The starting design is an 88-residue helical minibinder that lies against its target, an RNase H type-1 domain-containing protein from Bacillus, along its second and third helices. Every structure and binding outcome described here is computed rather than measured.

Target sequence: MKYKMNWLYKTKHGLQTELITDYMSMEEALQFAVDFEKTGRVKELVFYDEMGAEWTLKEMKKLSKQVEEDPQEIRIYFDGGYDIETKEAGLGICVYYKKGKKVYRVRRNAYIEGIYDNNEAEYAALLYGMDVVEELGIKYESVTLYGDSQVVLQQLAGQWPCYDEHLNHYLDQIEQKAKQMKLKLVCEPVTRKQNKEAHQLATQALEGTPIDSHKEVTE

Starting design: SNEQVQRDFAELDVLARQLEEALRQGDVAAFYAYYNEALRILGELQKAKQAAADAGGSLSEADKQRLADNIAYFAAEGRYFDRQLKAQ

Co-folded model of the target and the binder:
Amino acid sequence: MKYKMNWLYKTKHGLQTELITDYMSMEEALQFAVDFEKTGRVKELVFYDEMGAEWTLKEMKKLSKQVEEDPQEIRIYFDGGYDIETKEAGLGICVYYKKGKKVYRVRRNAYIEGIYDNNEAEYAALLYGMDVVEELGIKYESVTLYGDSQVVLQQLAGQWPCYDEHLNHYLDQIEQKAKQMKLKLVCEPVTRKQNKEAHQLATQALEGTPIDSHKEVTE
Amino acid sequence: SNEQVQRDFAELDVLARQLEEALRQGDVAAFYAYYNEALRILGELQKAKQAAADAGGSLSEADKQRLADNIAYFAAEGRYFDRQLKAQ
């Protein structure tokens, strides 16, 4: 959303005229408003959005604070650990997001049965991470997906066909959740070192140690 | 283990030949079966690479390159087959 300003300019002798800006970002408009106020020549300052709605400086400052408090920079780290002997998987996920200047981390794991291979375990872990994003009420955001599975990331990105009915079941659910929440999914491969925490959570699930935490963290 | 990694690569070599034959014959069901199995094995090999790193080691450079080559090969074959199905 962009904004323009109508500046009712006053001279030291009381003459008045309107100055109208171009449309700009909210941040730019608020910076210009600071500069305009410093002149001492502001009789009135009104902001208009692209829909024609009128905003005061006070309202624009409040709106700017609310936008900063929405969850942003959403990141899901996921790993699925598969035990071929038991046909069971440990799912590990870390979800990071920013809210204003604060960073939060959700750490969860889960143990599931009826898994057929490592690719399915990876898909199940990603779907579990999507469930956490849904629980957080995140919508209309880009979500970066960090994993070390080429199969999952490439099939989700549409670069590789998926002909496996079990994997398609997960893929369809992930895509449905992203559509319902109006998310843009961005796939990023990572090394084992970069995905260490998700891997540890998956291992802990297979070992019978459940984890569920949600904390402010320092990056 | 290294033995399992080498068996997996050997199986991928067999699957590559079987997949090429299925493509030549136009055998869609066979292509799906070989493609799905190849992707399963690629998933196993990626986990083996991670496991070696977890143990403080690494797959050999030759094995890492072989894995990358197999990923590229089966990805290209899958894309080609998908285009052939859609061009029907």

Helix 2 runs from target Tyr163, beside binder Tyr32 and Tyr35, to target Arg192, which pairs with binder Asp54. Between these ends, binder Lys47 forms salt bridges with target Asp79 and Glu122. Helix 3 covers the target loop bearing Trp160, Pro161 and Tyr163. All substitutions are in the binder, and each variant is built from and compared with the working design, the best sequence up to that point.

## Variant 1: p.Gln50Tyr

Binder Gln50, on helix 2, rests against target Asp148 and hydrogen-bonds to it. Against the starting design, p.Gln50Tyr wins on predicted affinity and is carried forward. Tyrosine keeps the contact without the hydrogen bond, while binder Lys47 gains a salt bridge to the same aspartate. The broad ring and added charge pairing may outweigh the lost bond.

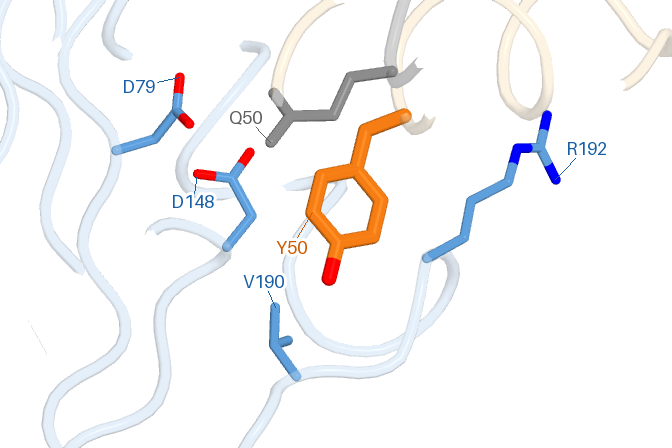
The p.Gln50Tyr site, with the old side chain gray, the new one orange, and target Asp79, Asp148, Val190 and Arg192 blue. In every panel, a dashed line is a polar contact in that particular model; the discussion ignores those that don't recur across predictions.

## Variant 2: p.Phe31Leu/p.Gln46Tyr

On helix 2, Phe31 touches target Tyr163, and Gln46 lies against target Gln150, hydrogen-bonding to its backbone. Together, p.Phe31Leu/p.Gln46Tyr greatly decrease predicted affinity. No reliable bound arrangement emerges, so the effects of removing an aromatic ring and replacing a hydrogen-bonding amide cannot be separated.

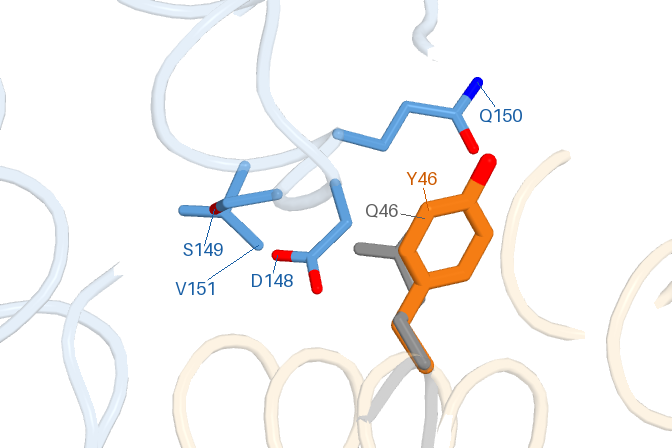
The p.Gln46Tyr substitution, laid onto the earlier design's pose, with target Asp148, Ser149, Gln150 and Val151.

## Variant 3: p.Ala75Ile

Ala75, on helix 3, sets its methyl group against target Trp160. If tested, p.Ala75Ile is expected to come out far behind the working design. Isoleucine reaches target Trp160 and Pro161, but binder Leu39 loses target Val151, and binder Gln46 and Lys47 lose their hydrogen bonds to the backbone of target Gln150 and Gly80. The branched side chain probably wedges the binder out of position.

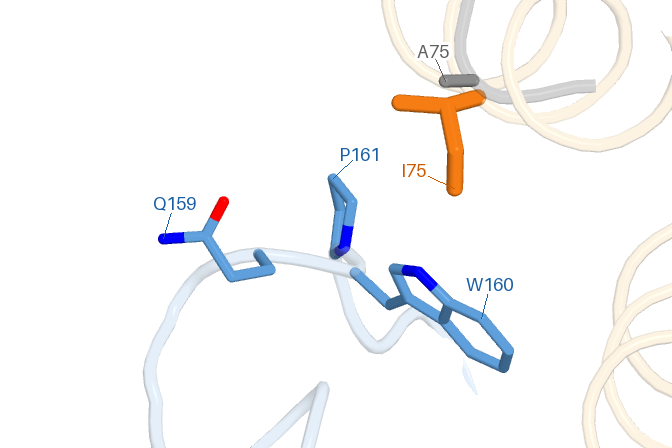
The p.Ala75Ile site, with the old binder laid onto the new pose, beside target Gln159, Trp160 and Pro161.

## Variant 4: p.Gly78Tyr

Gly78, on helix 3, only grazes target Pro161 and Tyr163. The p.Gly78Tyr variant loses heavily to the working design on predicted affinity. Its placement on the target is uncertain, perhaps because the helix passes too close to the loop to admit a ring.

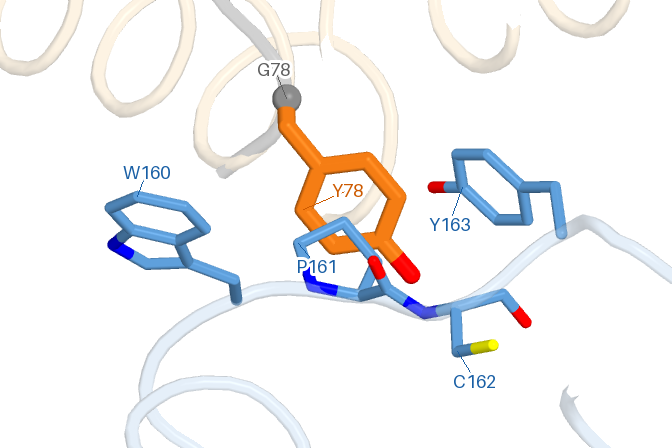
The p.Gly78Tyr variant, laid onto the earlier design's pose, with target Trp160, Pro161, Cys162 and Tyr163.

## Variant 5: p.Ile71Met

Ile71, on helix 3, contacts target Gln150 and Trp160. The p.Ile71Met substitution increases predicted affinity and joins the working design. Methionine keeps the same partners, and binder Tyr50 gains a hydrogen bond to the backbone of target Asp148. A flexible, unbranched side chain may fit the tryptophan better and let helix 2 settle.

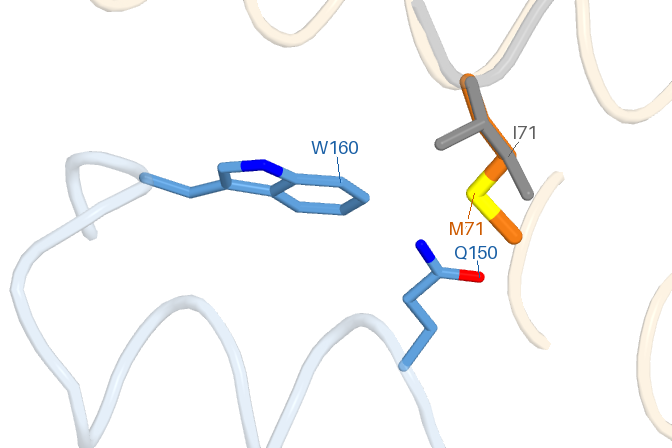
The p.Ile71Met site with target Gln150 and Trp160.

## Variant 6: p.Arg40Tyr

Arg40, on helix 2, lies against target Asp117. The prediction puts p.Arg40Tyr far behind the working design. Tyrosine still touches that aspartate, so the contacts do not explain the loss, although removing a positive charge near an acidic residue may contribute.

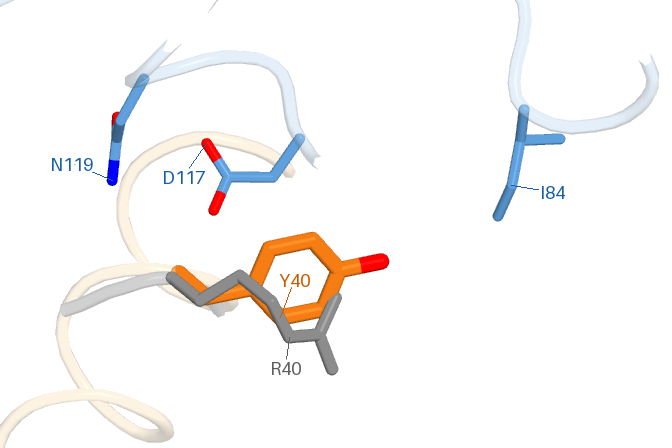
The p.Arg40Tyr site with target Ile84, Asp117 and Asn119.

## Variant 7: p.Leu39Gly/p.Glu44His

On helix 2, Leu39 touches target Trp160 and hydrogen-bonds through its own backbone to target Asn119, while Glu44 contacts and hydrogen-bonds to target Asn118. Against the working design, p.Leu39Gly/p.Glu44His loses by a wide margin on computed affinity. The complex cannot be modelled with confidence. Glycine removes hydrophobic surface and tends to destabilize helices, but this pair alone cannot assign the blame.

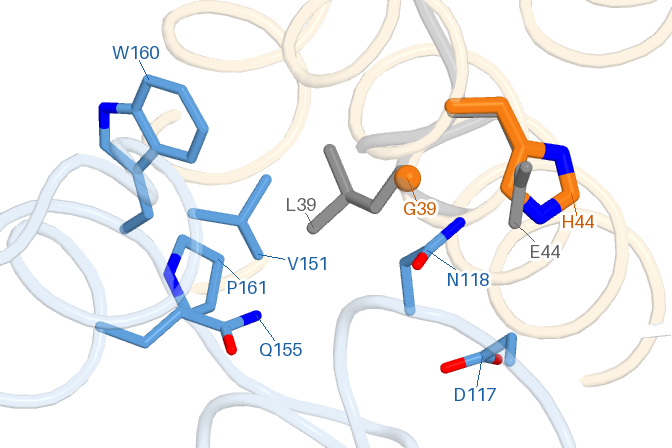
The p.Leu39Gly/p.Glu44His variant, laid onto the earlier design's pose, with target Asp117, Asn118, Val151, Gln155, Trp160 and Pro161.

## Variant 8: p.Asp82Phe

Asp82, on helix 3, rests on target Pro161 and hydrogen-bonds to target Tyr163. The p.Asp82Phe substitution sharply decreases predicted affinity. Target Tyr163 now bonds to the binder backbone at positions 78 and 82 and touches binder Phe31, and binder Arg79 bonds to the backbone of target Gln159. These additions apparently cannot replace a compact carboxylate suited to the tyrosine hydroxyl: new contacts need not mean a better interface.

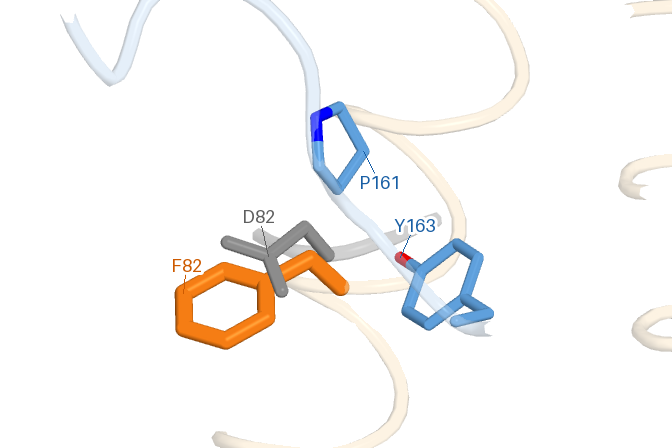
The p.Asp82Phe site with target Pro161 and Tyr163.

## Variant 9: p.Asn36Thr

Asn36, on helix 2, sits against target Tyr163 and Asp164. If tested, p.Asn36Thr is expected to fall far behind the working design. No dependable binding geometry is found. Threonine branches close to the backbone and may fit poorly where asparagine presents a flat amide.

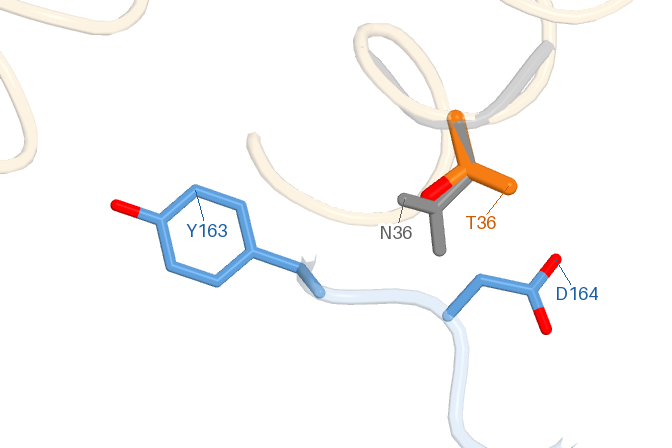
The p.Asn36Thr variant, laid onto the earlier design's pose, with target Tyr163 and Asp164.

## Variant 10: p.Ala75Asn

The p.Ala75Asn substitution places a polar side chain where alanine meets target Trp160. This variant loses heavily on predicted affinity. Asparagine touches the tryptophan and hydrogen-bonds to it, but binder Asp82 loses contact with target Pro161. As with isoleucine, added volume here seems to disturb contacts elsewhere.

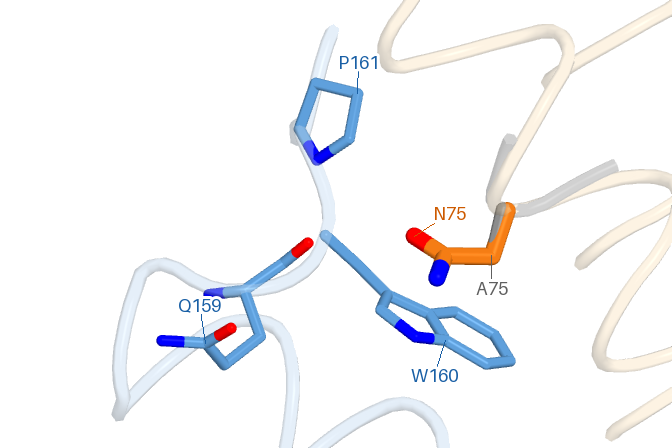
The p.Ala75Asn site with target Gln159, Trp160 and Pro161.

## Variant 11: p.Phe81Met

Phe81, on helix 3, leans on target Tyr163. The p.Phe81Met substitution leaves predicted affinity about the same and is not kept. Methionine preserves the contact. Binder Phe31 also meets that tyrosine and binder Glu44 bonds to the backbone of target Asn118, while binder Asp82 loses its bond to the tyrosine. These changes may roughly cancel.

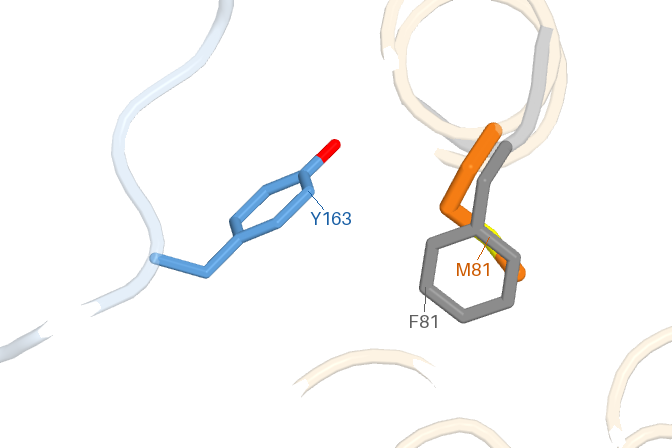
The p.Phe81Met site with target Tyr163.

## Variant 12: p.Tyr32Arg/p.Asp54Ser

At opposite ends of helix 2, Tyr32 touches target Tyr163 and Asp54 forms a salt bridge with target Arg192. The prediction places p.Tyr32Arg/p.Asp54Ser about level with the working design, which stays unchanged. Binder Arg32 retains the tyrosine contact, Ser54 has no consistent partner, and Glu44 gains a bond to the backbone of target Asn118. The salt bridge may be dispensable, unless the other changes offset its loss.

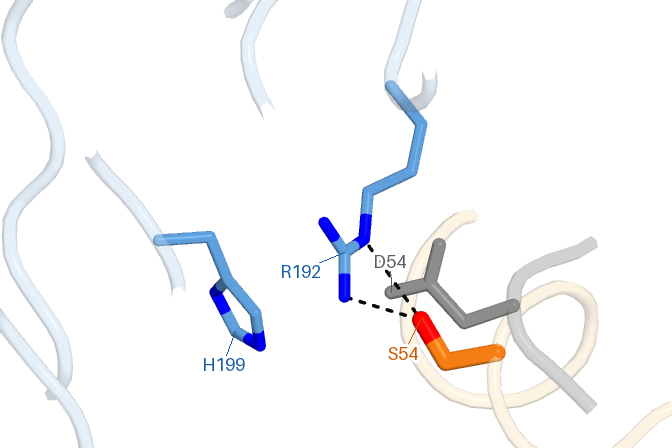
The p.Asp54Ser site with target Arg192 and His199.

## Variant 13: p.Asn36Val

The p.Asn36Val substitution replaces the amide beside target Tyr163 and Asp164 with a nonpolar group. Against the working design, it loses greatly on predicted affinity. Like threonine, valine leaves the binder without a convincing placement. Both are β-branched and lack the amide, so either shape or lost chemistry could be responsible.

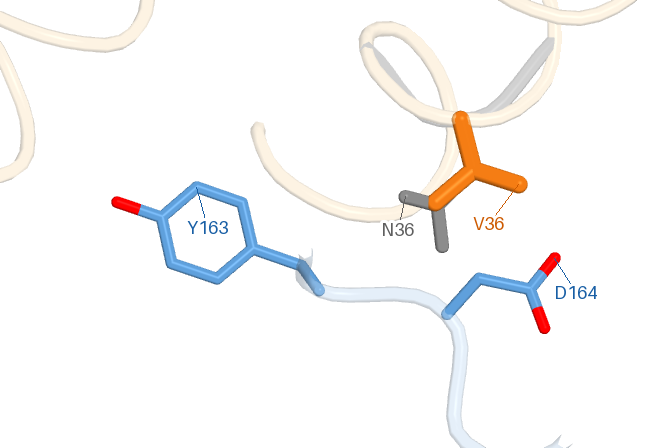
The p.Asn36Val variant, laid onto the earlier design's pose, with target Tyr163 and Asp164.

## Variant 14: p.Glu44His

Here p.Glu44His is made alone, replacing the glutamate that hydrogen-bonds to target Asn118. It decreases predicted affinity. Histidine merely brushes the asparagine, and the missing bond is the likely cost. The loss is smaller than with p.Leu39Gly/p.Glu44His, suggesting that removing binder Leu39 adds damage of its own.

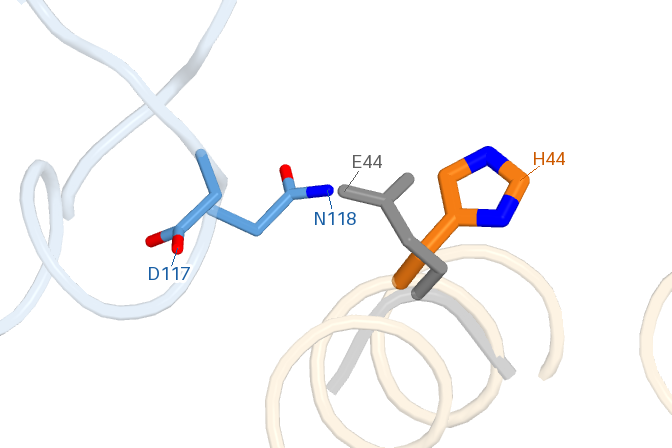
The p.Glu44His site with target Asp117 and Asn118.

## Variant 15: p.Tyr35Trp

Tyr35, on helix 2, nestles against target Pro161 and Tyr163 and hydrogen-bonds to the proline's backbone. If tested, p.Tyr35Trp is expected to trail far behind the working design. Tryptophan keeps these neighbours but loses the bond, which suggests that the site needs tyrosine's hydroxyl or its smaller ring.

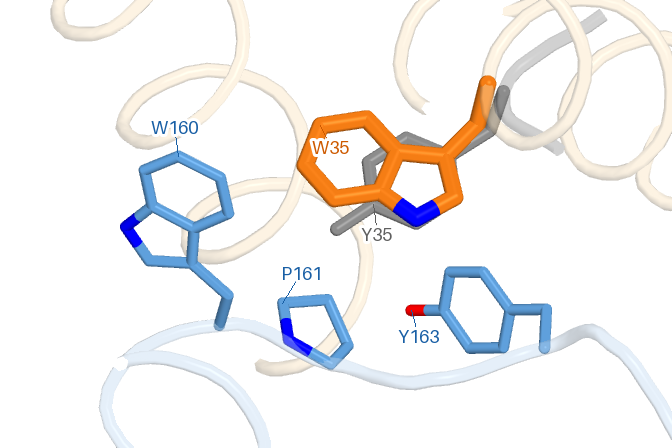
The p.Tyr35Trp site with target Trp160, Pro161 and Tyr163.

## Variant 16: p.Ala75Gly

The p.Ala75Gly substitution removes the methyl group facing target Trp160. This variant wins on predicted affinity and becomes the working design. Glycine makes only faint contact with the tryptophan, while binder Arg79 now reaches target Gln159. Taken with the isoleucine and asparagine results, this suggests that less bulk lets helix 3 seat more closely against the loop.

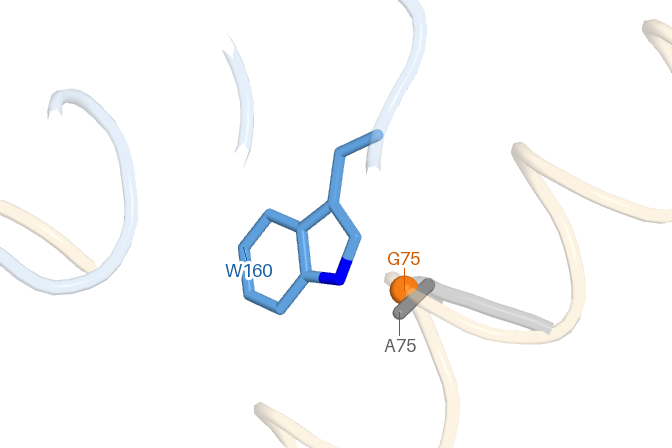
The p.Ala75Gly site with target Trp160.

## Variant 17: p.Asp54Glu

Binder Asp54 is salt-bridged to target Arg192. Lengthening it through p.Asp54Glu does not appreciably alter predicted affinity, and aspartate stays. Glutamate keeps the bridge, lies against target Arg192 and His199, and hydrogen-bonds to the histidine. Such contacts may be worth little at the interface edge, where water competes for polar groups.

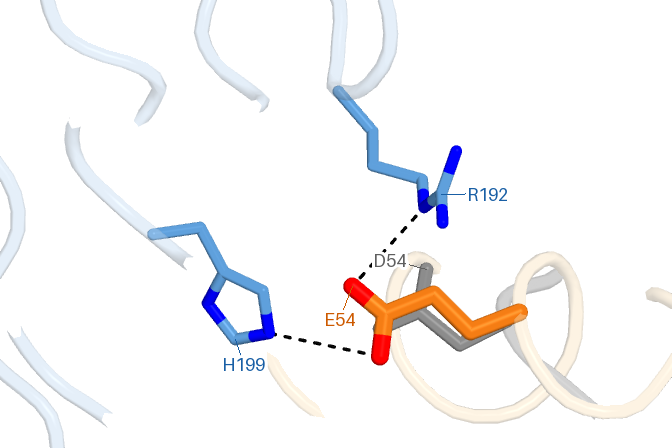
The p.Asp54Glu site with target Arg192 and His199.

## Variant 18: p.Tyr32Ile/p.Ala53Glu

On helix 2, Tyr32 touches target Tyr163, whereas Ala53 has no lasting target contact. The prediction puts p.Tyr32Ile/p.Ala53Glu ahead of the working design, and both substitutions are kept. Isoleucine maintains the tyrosine contact, and glutamate just reaches target Arg192. Binder Asn36 loses a bond to the backbone of target Tyr163, and binder Glu44 loses its packing against target Asn118. The contacts do not readily explain the gain. Attraction between glutamate and arginine may help, but neither substitution can be credited alone.

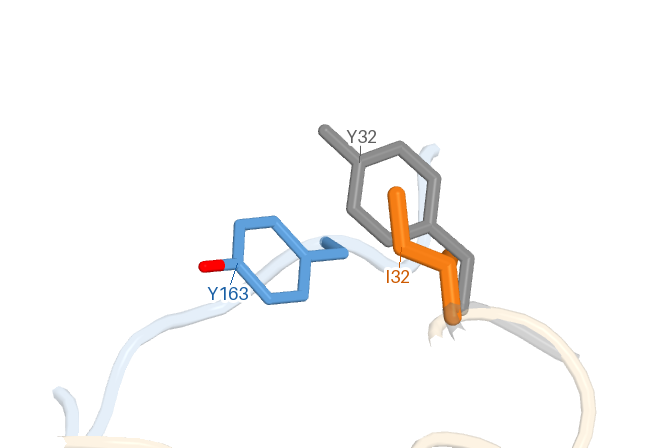
The p.Tyr32Ile site with target Tyr163.

## The resulting design and the target's preferences

The best design overall carries p.Tyr32Ile/p.Gln50Tyr/p.Ala53Glu/p.Ile71Met/p.Ala75Gly. It ranks far above the start in predicted binding, and its interface is modelled with confidence.

Final design: SNEQVQRDFAELDVLARQLEEALRQGDVAAFIAYYNEALRILGELQKAKYAAEDAGGSLSEADKQRLADNMAYFGAEGRYFDRQLKAQ

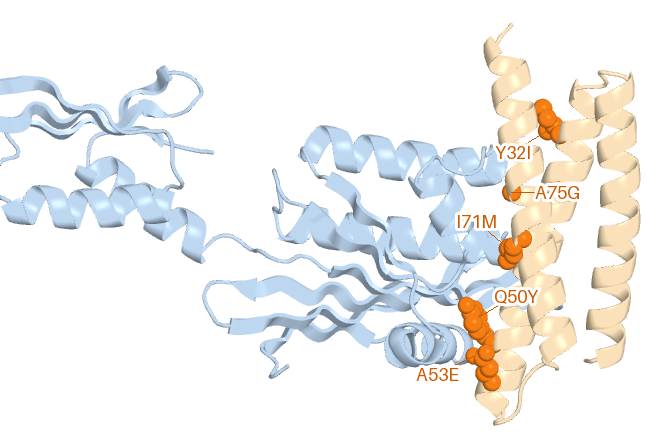
The final complex, with the target pale blue, the binder pale orange, and side chains that differ from the start as orange spheres.

Around the target loop from Trp160 to Asp164, the predictions favor a close fit. Binder Leu39 and Met71 supply nonpolar surface for target Trp160, while glycines at binder positions 75 and 78 appear to leave the loop room. Binder Tyr35, Asn36 and Asp82 provide a hydroxyl-bearing ring, a small amide and a short carboxylate, each strongly preferred to the replacements tried.

Further along helix 2, the predictions favor Arg40 beside target Asp117, Glu44 bonded to target Asn118, and Tyr50 against target Asp148. Binder Gln46 bonds to the target backbone, and binder Lys47 pairs with target Asp79 and Glu122, although no variant isolates the contribution of either. Binder positions 32, 54 and 81 seem more tolerant, and glutamate is accommodated at 53.

The predictions argue against adding bulk at binder positions 75 and 78, β-branching at 36, stripping the side chain from 39, and replacing the polar groups at 35, 40, 44 and 82 with the aromatic rings tried there. On this target, they favor preserving close fit and well-placed hydrogen bonds over simply adding contacts.